# Editing a nanobody against a Brassica zinc-binding domain protein

The target is a reverse transcriptase zinc-binding domain-containing protein from Brassica, possibly just one domain of it.

Target sequence: MATLASLHSNGTWLLPPARSDRQVEVQALLTTIHLTNEDDFYEWEIEGRVHQNYSIGMVYANLRVQGPAVTWCNIVWNKGGIPRHSFLTWLFVLNRCPTRDRIISWGLQTSPLCLFCNTAPESRNHLFFECPYTWNIWSVMALRCGITPERNWSRSLDQLHAMSSRSPKGILTLLCWQGCIYWSWSERNGRLHRNIFRSPESMSRFLDRQIRDRILSFREQNPRAMMQQWLS

Starting nanobody, numbered sequentially rather than by an antibody scheme: QVQLVESGGGLVQAGGSLRLSCVVSGSVSSTFPMGWYRQAPGKQRELVAAISSSSFTGYVDSVKGRFTISKDNAKKTVYLQMNSLKPEDTADYFCNLRGYGGSYQEVWGQGTQVTVSS

Here is the predicted structure of the unmutated complex.
């Protein structure tokens, strides 16, 4: 098996063309990590370019070919979503992100503990949202969207799948859910690789601004209903 | 080291009001996030309202418009103002502290009983 080091040279990734869904998944994951000689920040490059040709549509098409039916497609690739948030959310739906439990299962050495709470093993299901740190963020955001959030990963997927992904409430909820996933993962990586920390207050304010900005960018949606719900 | 003490519960007639308080003792940030939960006999504990570190608030549908969560950072106290109380609001009410940073911990209080008679 190739190591991450063997796939990286001079700050760029040495990746072959993707030929299978497994290779597409590995390359998509690597494109979200950028390694430096200092291991300061991860940003992914394919074929030596930061703005690689690797598109969300291409990844989605390859995954659809492999699977007989995609149960969670409507809550990940929803109208009005933010593409990089949707892509990362999809990787977590597939349980393909490098959480510490998965890194250990690959035979690599790392602490097993969640970087937020430092009391439970890090896994997808712990990060979203058994962990008190991420639960605090998600629970408030979900209540602002007008839903009573589930804390368990599988139950949260069922809850979100049962919603209309086209209604203003549904669009808002999925934006918040995916945003919480994306920025929690970003914070986790900042702690792991750069030893920098963002307070929950700063995170909450940042997420609020991002949601407001996204609502206001909608031209054909009903942004007034979404904003009314968000501000109520 | 952090402790939560709820107060303000009691017996009230339907349509009445109560204000629950939760005092946080110990070393916590002045911008602490909190939640209120409730547990009726024989049921699981359920989230009722939450307030973020940035004072954004949220409520479950069954209490929205009737309950208001707020906090006083100087007094390290979180409140739940409960108006237009209904018999189905009868439960033990618990506050829950959710910290922040690298040593994030979840702490629960002992609860305060609210009984709403018809």
């Amino acid at each position: 098996m190739a190591t991450l080091a063997s796939l990286h040279s001079n700050g760029t990734w040495l990746l072959p063309p993707a030929r299978s869904d497994r290779q597409v998944e590995v390359q998509a994951l690597l494109t979200t990590i950028h390694l430096t000689n200092e291991d300061d920040f991860y940003e992914w490059e394919i074929e030596g370019r930061v703005h690689q040709n690797y598109s969300i549509g291409m990844v989605y098409a390859n995954l659809r070919v492999q699977g007989p039916a995609v149960t969670w497609c409507n809550i990940v690739w929803n109208k009005g979503g933010i593409p990089r948030h949707s892509f990362l959310t999809w990787l977590f739906v597939l349980n393909r992100c490098p959480t510490r439990d998965r890194i250990i299962s690959w035979g690599l050495q790392t602490s097993p503990l969640c970087l937020f709470c430092n009391t439970a093993p890090e896994s997808r299901n712990h990060l979203f949202f058994e962990c008190p740190y991420t639960w605090n963020i998600w629970s408030v955001m979900a209540l602002r969207c007008g839903i009573t959030p589930e804390r368990n990963w599988s139950r949260s997927l069922d809850q979100l799948h049962a919603m209309s992904s086209r209604s203003p409430k549904g669009i808002l909820t999925l934006l918040c859910w995916q945003g919480c996933i994306y920025w929690s993962w970003s914070e986790r990586n900042g702690r792991l690789h750069r030893n920098i920390f963002r307070s929950p207050e700063s995170m909450s304010r940042f997420l609020d601004r991002q949601i407001r900005d996204r609502i206001l960018s909608f031209r054909e949606q009903n942004p007034r209903a979404m904003m009314q719900q968000w501000l109520s | 080291q952090v402790q939560l003490v709820e107060s303000g519960g009691g017996l009230v007639q339907a349509g009445g009001s109560l204000r629950l308080s939760c005092v946080v003792s110990g070393s916590v940030s002045s911008t602490f996030p909190m939640g209120w939960y409730r547990q009726a006999p024989g049921k699981q504990r359920e989230l009722v309202a939450a307030i973020s570190s940035s004072s954004f608030t949220g409520y479950v549908d069954s209490v929205k418009g009737r309950f208001t969560i707020s906090k006083d950072n100087a007094k390290k106290t979180v409140y739940l103002q409960m108006n237009s109380l209904k018999p189905e609001d009868t439960a033990d009410y618990f506050c829950n502290l959710r910290g922040y940073g690298g040593s994030y911990q979840e702490v629960w209080g002992q609860g305060t009983q609210v009984t709403v008679s018809s």

All structures and binding outcomes here are computed predictions, not measurements.

## Design 1: S53M

In the starting nanobody, our first baseline, CDR2 residue S53 rests against target P200 and E201. Methionine here is predicted to weaken binding. No reliable pose emerges, but the long side chain may not fit.

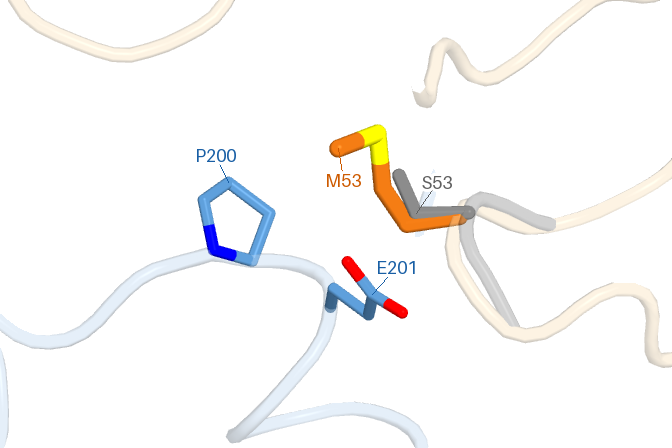
S53M beside target P200 and E201, with the old side chain gray, the new one orange and target residues blue. These views use one predicted model apiece and draw its polar contacts as dashes; a bond that most other predictions lack is treated as absent in the text.

## Design 2: S54Y+F56Q

In CDR2, S54 hydrogen-bonds to the backbone of target E201 and touches R205, while binder F56 lies against target R144, S204 and D208. The pair scores far below the baseline, and its placement is uncertain. Losing the ring at 56 could be costly, though tyrosine at 54 might also be responsible.

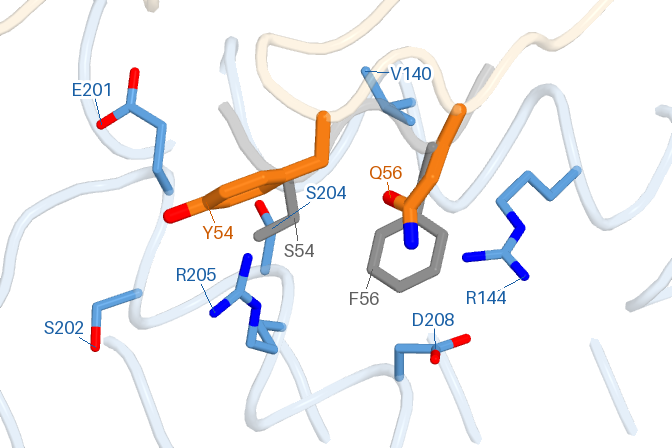
S54Y+F56Q with target R144, E201, S204, R205 and D208.

## Design 3: Y104F+E106D

In CDR3, Y104 contacts target P132 and Y133, and E106 touches target P132 and forms a salt bridge with R151. Together the edits are expected to hurt badly. Without a dependable pose, either the missing hydroxyl or aspartate's shorter reach remains a possible cause.

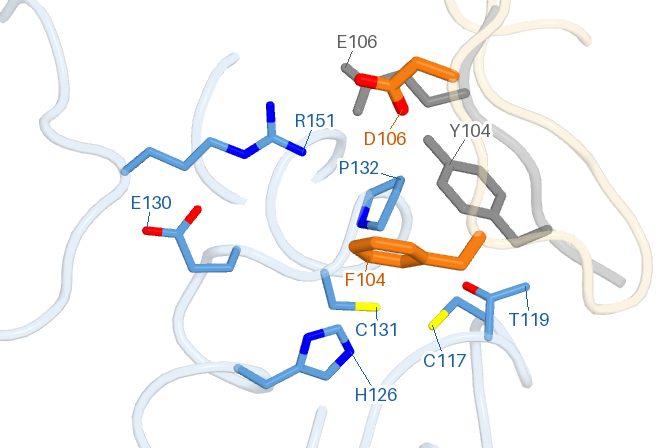
Y104F+E106D laid onto the baseline pose near target P132 and R151.

## Design 4: P33E+S54N

CDR1 residue P33 sits against target N136, while binder S54 engages target E201 and R205. This design comes out far behind in the prediction, with no trustworthy pose. Replacing a rigid proline with a charged side chain may disturb CDR1, but the edits cannot be separated.

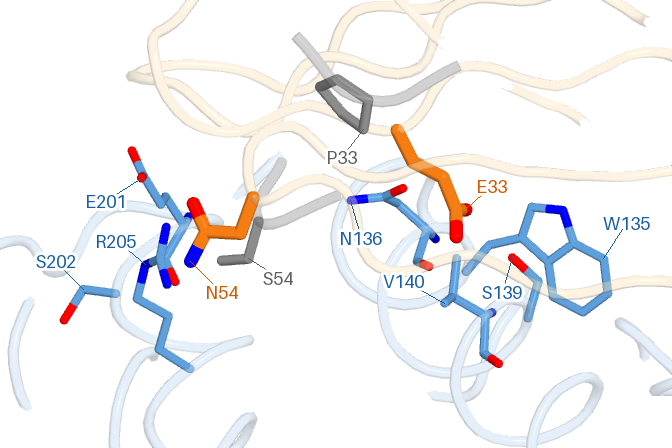
P33E+S54N overlaid on the baseline pose with target N136, E201 and R205.

## Design 5: R98S

R98, in CDR3, leans on target N136 and hydrogen-bonds to S139. Serine is predicted to strengthen binding, so R98S joins the baseline. S98 touches target P132 instead. A gain despite the lost hydrogen bond suggests that arginine's bulk or charge suits this spot poorly.

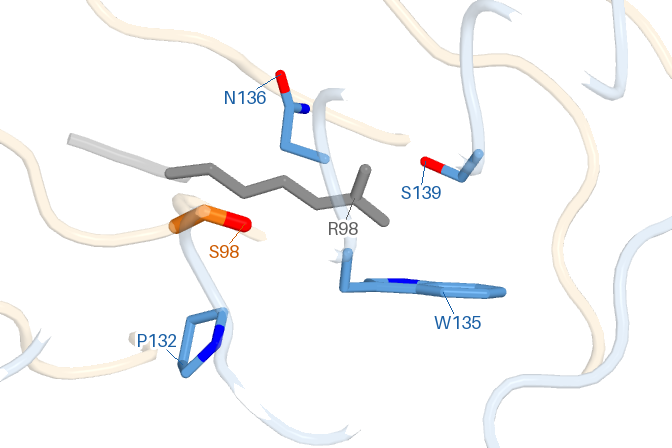
R98S among target P132, W135, N136 and S139.

## Design 6: Y100F

CDR3 residue Y100 touches target P200. Removing its hydroxyl leaves predicted binding about the same, and the baseline keeps tyrosine. F100 makes no consistent target contact, so the P200 contact probably contributes little.

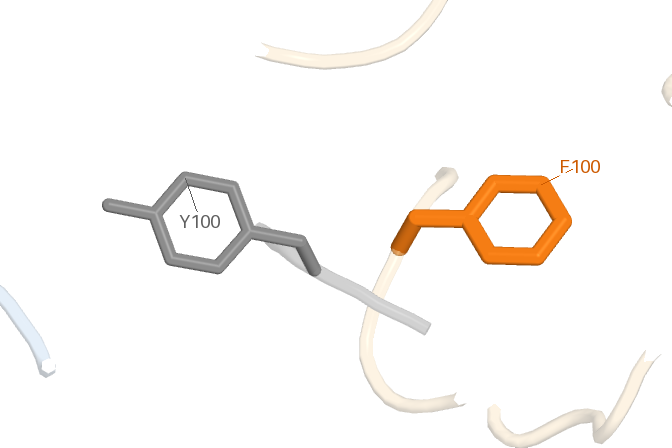
Y100F, with the old binder laid onto the new pose.

## Design 7: S53P

Binder S53 lies against target P200 and E201. Proline scores far above the baseline and is carried forward alongside R98S.

P53 keeps the same partners, but its neighbours adjust. Binder S52 and S54 gain hydrogen bonds to target S204, S54 picks up contact with target R205, and binder F56 leaves S204. Proline restricts the backbone, so it may hold CDR2 in a shape that fits this helix.

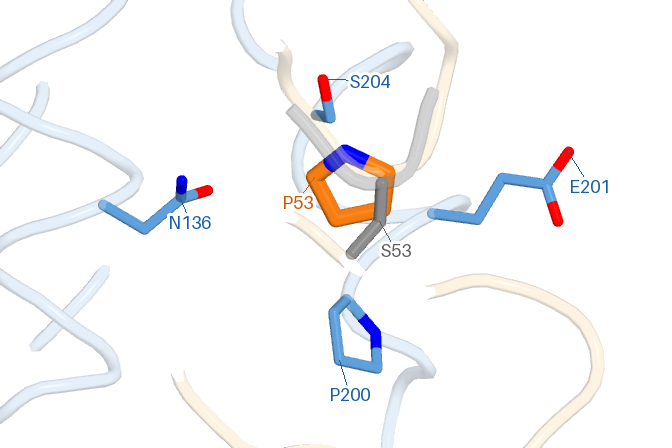
S53P with target N136, P200, E201 and S204.

## Design 8: S52N

CDR2 residue S52 touches target V140 and hydrogen-bonds to S204. Asparagine is predicted to weaken binding sharply.

N52 still meets V140, but both it and binder S54 lack the bond to S204. S54 also leaves target R205, and binder F56 leaves target R144, which now bonds to the backbone of binder T57. The larger polar group seems to push the loop out of position.

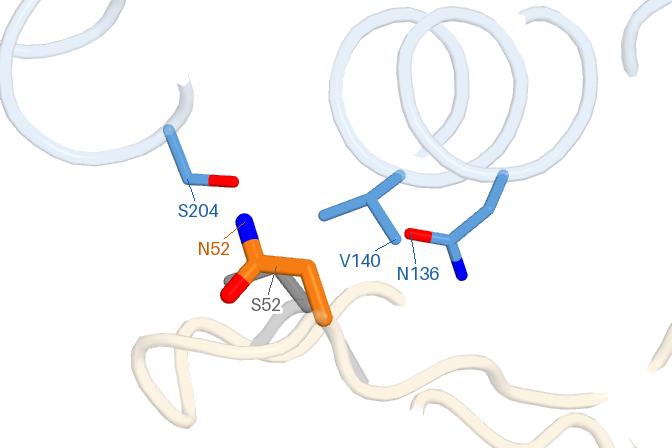
S52N near target N136, V140 and S204.

## Design 9: S52I+S54K

Binder S52 and S54 both hydrogen-bond to target S204, and they touch target V140 and R205 respectively. The pair comes out ahead in the prediction and enters the baseline.

I52 spans target V140, P200 and E201, while K54 lies along E201 and makes a backbone hydrogen bond with R205. Binder S55 takes over bonding to S204, and binder P33 reaches P200, although P53 loses its target contacts. Isoleucine plausibly suits the nonpolar patch and lysine the acidic E201, but neither can be credited alone.

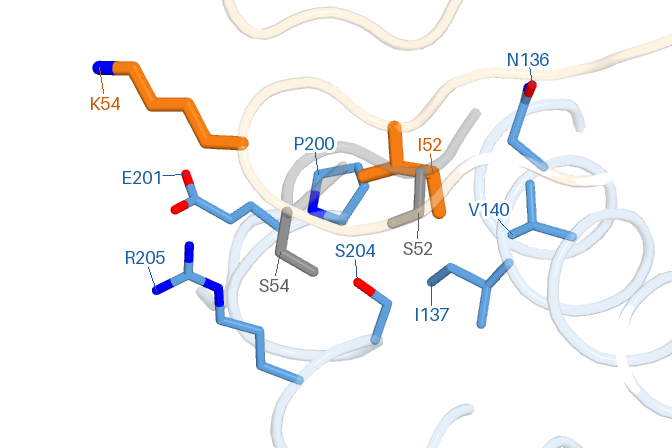
S52I+S54K with target V140, P200, E201, S204 and R205.

## Design 10: F56V+E106A

Binder F56 now nestles among target M141, R144, S204, R205 and D208, while binder E106 engages target P132 and R151. Shrinking both is expected to hurt greatly.

V56 reaches only target V140 and R144. A106 merely grazes P132 and cannot form the salt bridge. Either loss could explain the drop.

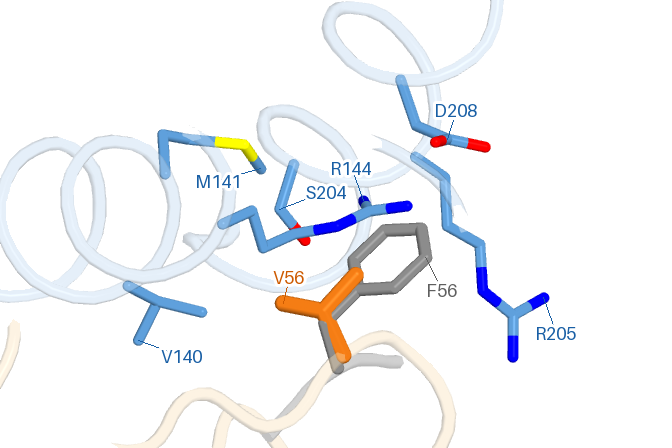
F56V with target V140, M141, R144, S204, R205 and D208.

## Design 11: K54R+S98L

Binder K54 contacts target E201 and R205, and binder S98 now hydrogen-bonds to target N136. The design scores far below the baseline and has no reliable pose. Leucine adds bulk and removes a hydroxyl, which may matter, but arginine could contribute too.

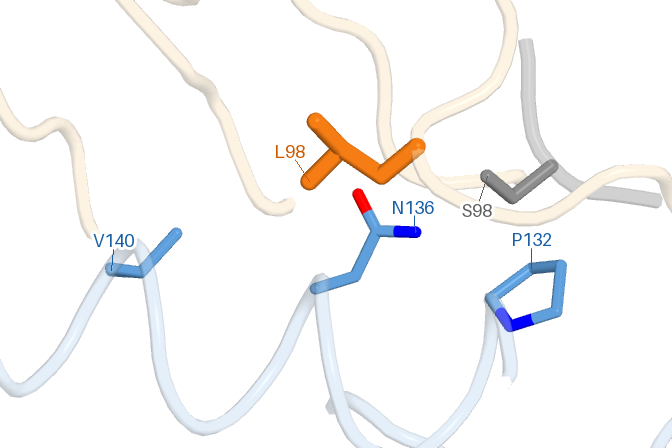
S98L placed on the baseline pose beside target P132, N136 and V140.

## Design 12: A50M+S98T

CDR2 residue A50 only brushes target V140, while binder S98 bonds to target N136. The prediction is roughly level with the baseline, so neither edit is kept.

M50 contacts target S139, V140 and L143, but binder I52 loses target V140 and P200, and T98 only skims target P132 and N136. The gains and losses may cancel.

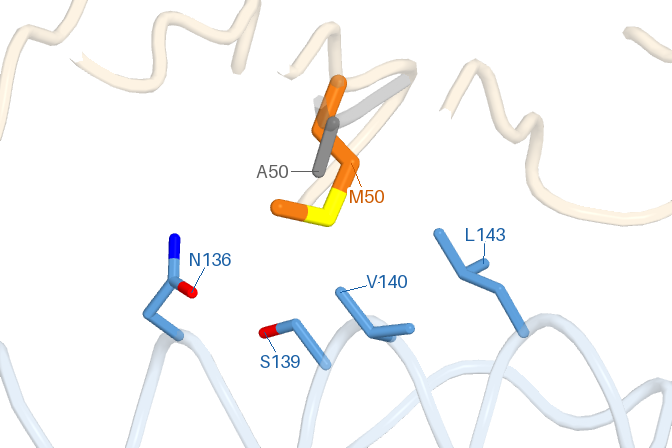
A50M facing target N136, S139, V140 and L143.

## Design 13: P33K

Binder P33 rests on target N136 and P200. Lysine comes out far behind in the prediction.

K33 keeps N136 and adds a hydrogen bond to target S139. However, binder I52 loses P200, K54 loses its bond to target R205, and S55 leaves target E201. Compact proline probably helps the adjacent CDR2 sit properly.

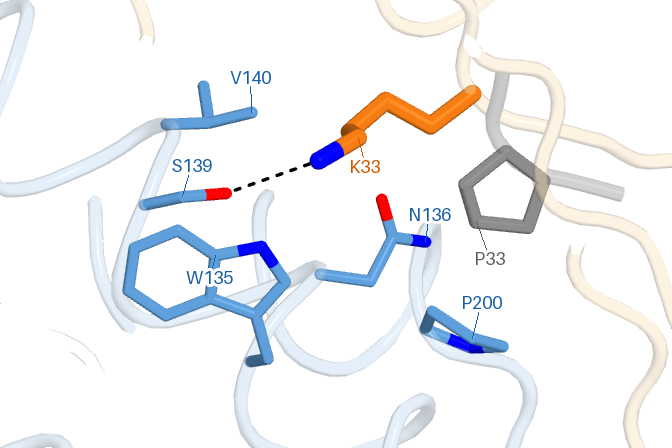
P33K with target N136, S139 and P200.

## Design 14: I52F

Binder I52 covers target V140, P200 and E201. Phenylalanine is predicted to weaken binding substantially.

The ring keeps those partners and adds target N136 and S204, yet binder P33 loses P200, and binder K54 loses target E201 and R205. It likely wedges its neighbours away, so touching more of the target need not mean fitting better.

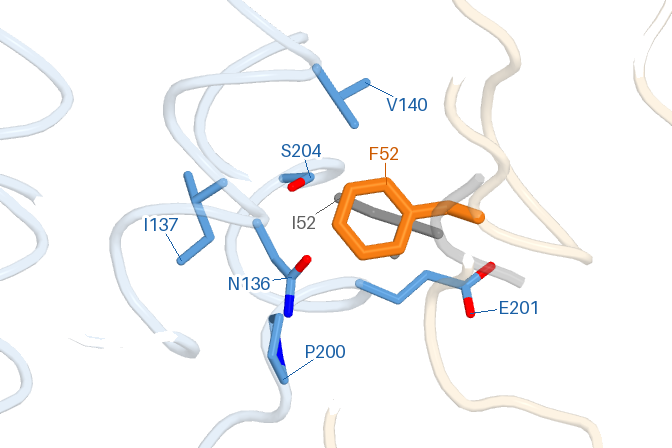
I52F among target N136, V140, P200, E201 and S204.

## Design 15: S55N+S98Y

CDR2 residue S55 touches target E201 and hydrogen-bonds to S204, while binder S98 bonds to target N136. The pair scores below the baseline.

Y98 lies against target W135 and N136, but N55 has no lasting contact, and binder K54 loses target E201 and R205. Disrupted CDR2 bonding, bulk at 98 or both may be the cause.

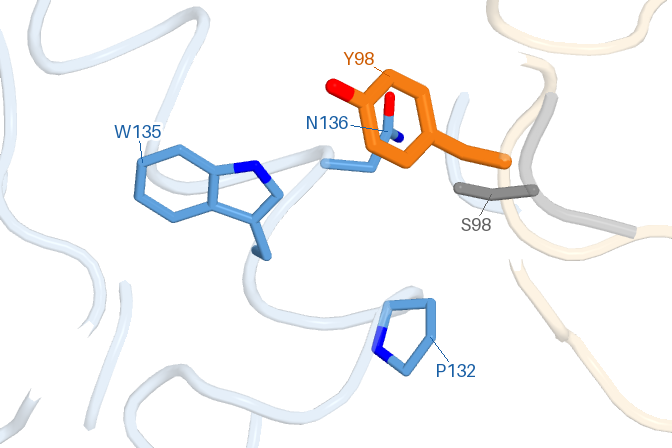
S98Y beside target P132, W135 and N136.

## Design 16: E106P

Binder E106 sits against target P132 and pairs with R151. Proline is expected to hurt. P106 makes no stable contact, and binder Y104 loses target Y133. The missing salt bridge is a likely reason, though proline may also distort CDR3.

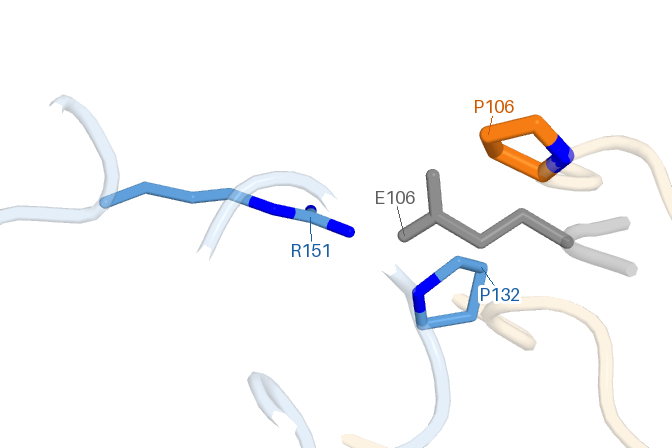
E106P with target P132 and R151.

## Design 17: Y59I+S103M

Y59 in CDR2 grazes target L143, and S103 in CDR3 grazes target F116 and C117. Predicted binding is essentially unchanged, and the baseline stands. The replacements touch the same residues just as lightly, suggesting that both positions are peripheral.

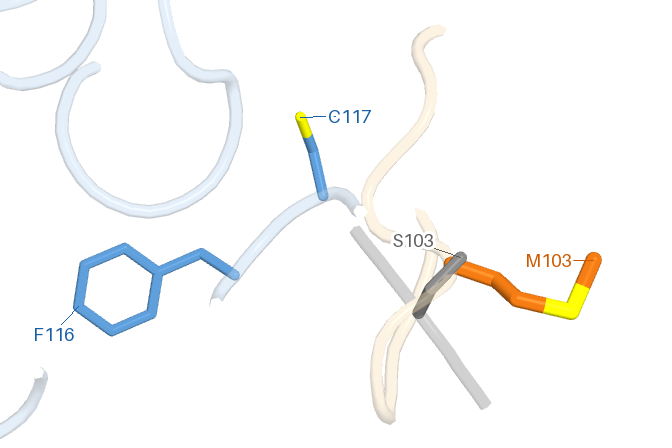
S103M near target F116 and C117.

## S52I+S53P+S54K+R98S together

Design 9 is the best overall. It scores far above the starting nanobody, and its interface is predicted with confidence.

Final sequence: QVQLVESGGGLVQAGGSLRLSCVVSGSVSSTFPMGWYRQAPGKQRELVAAIIPKSFTGYVDSVKGRFTISKDNAKKTVYLQMNSLKPEDTADYFCNLSGYGGSYQEVWGQGTQVTVSS

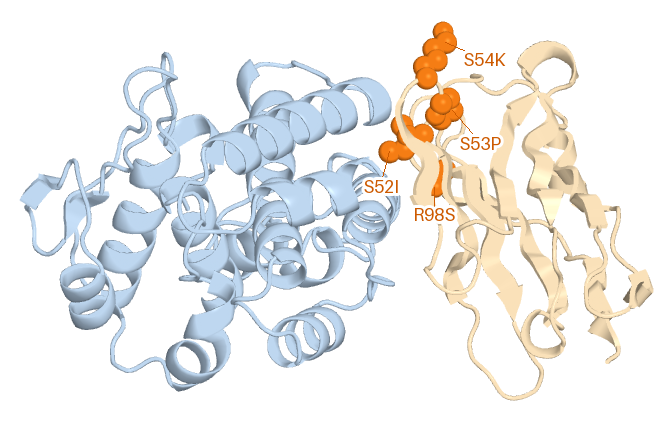
The final complex, with the target pale blue, the binder pale orange and the S52I, S53P, S54K and R98S side chains as orange spheres.

## What this target wants from a binder

The predictions favor a CDR2 closely fitted to the target helices bearing V140 and S204. That means proline at binder position 53, apparently for loop shape, and a medium-sized aliphatic residue at 52 paired with lysine at 54. The best design also keeps a small hydroxyl at 55 for target S204 and an aromatic ring at 56 between target R144 and R205.

Elsewhere on the binder, they favor proline at 33, a small polar residue at 98 near target N136, and glutamate at 106 for target R151. Binder Y104 contacts target F116, Y133 and P200. Framework residues Y37, L47 and V60 add modelled contacts around target W135, L143 and T148, though no edit tests them. Binder positions 59, 100 and 103 appear tolerant.

The predictions argue against lysine at 33, asparagine or phenylalanine at 52, methionine at 53 and proline at 106. Shrinking F56 or placing a bulky residue at 98 also looks risky, although those penalties appear mostly in paired edits. New contacts tend not to pay when they cost CDR2 its existing ones.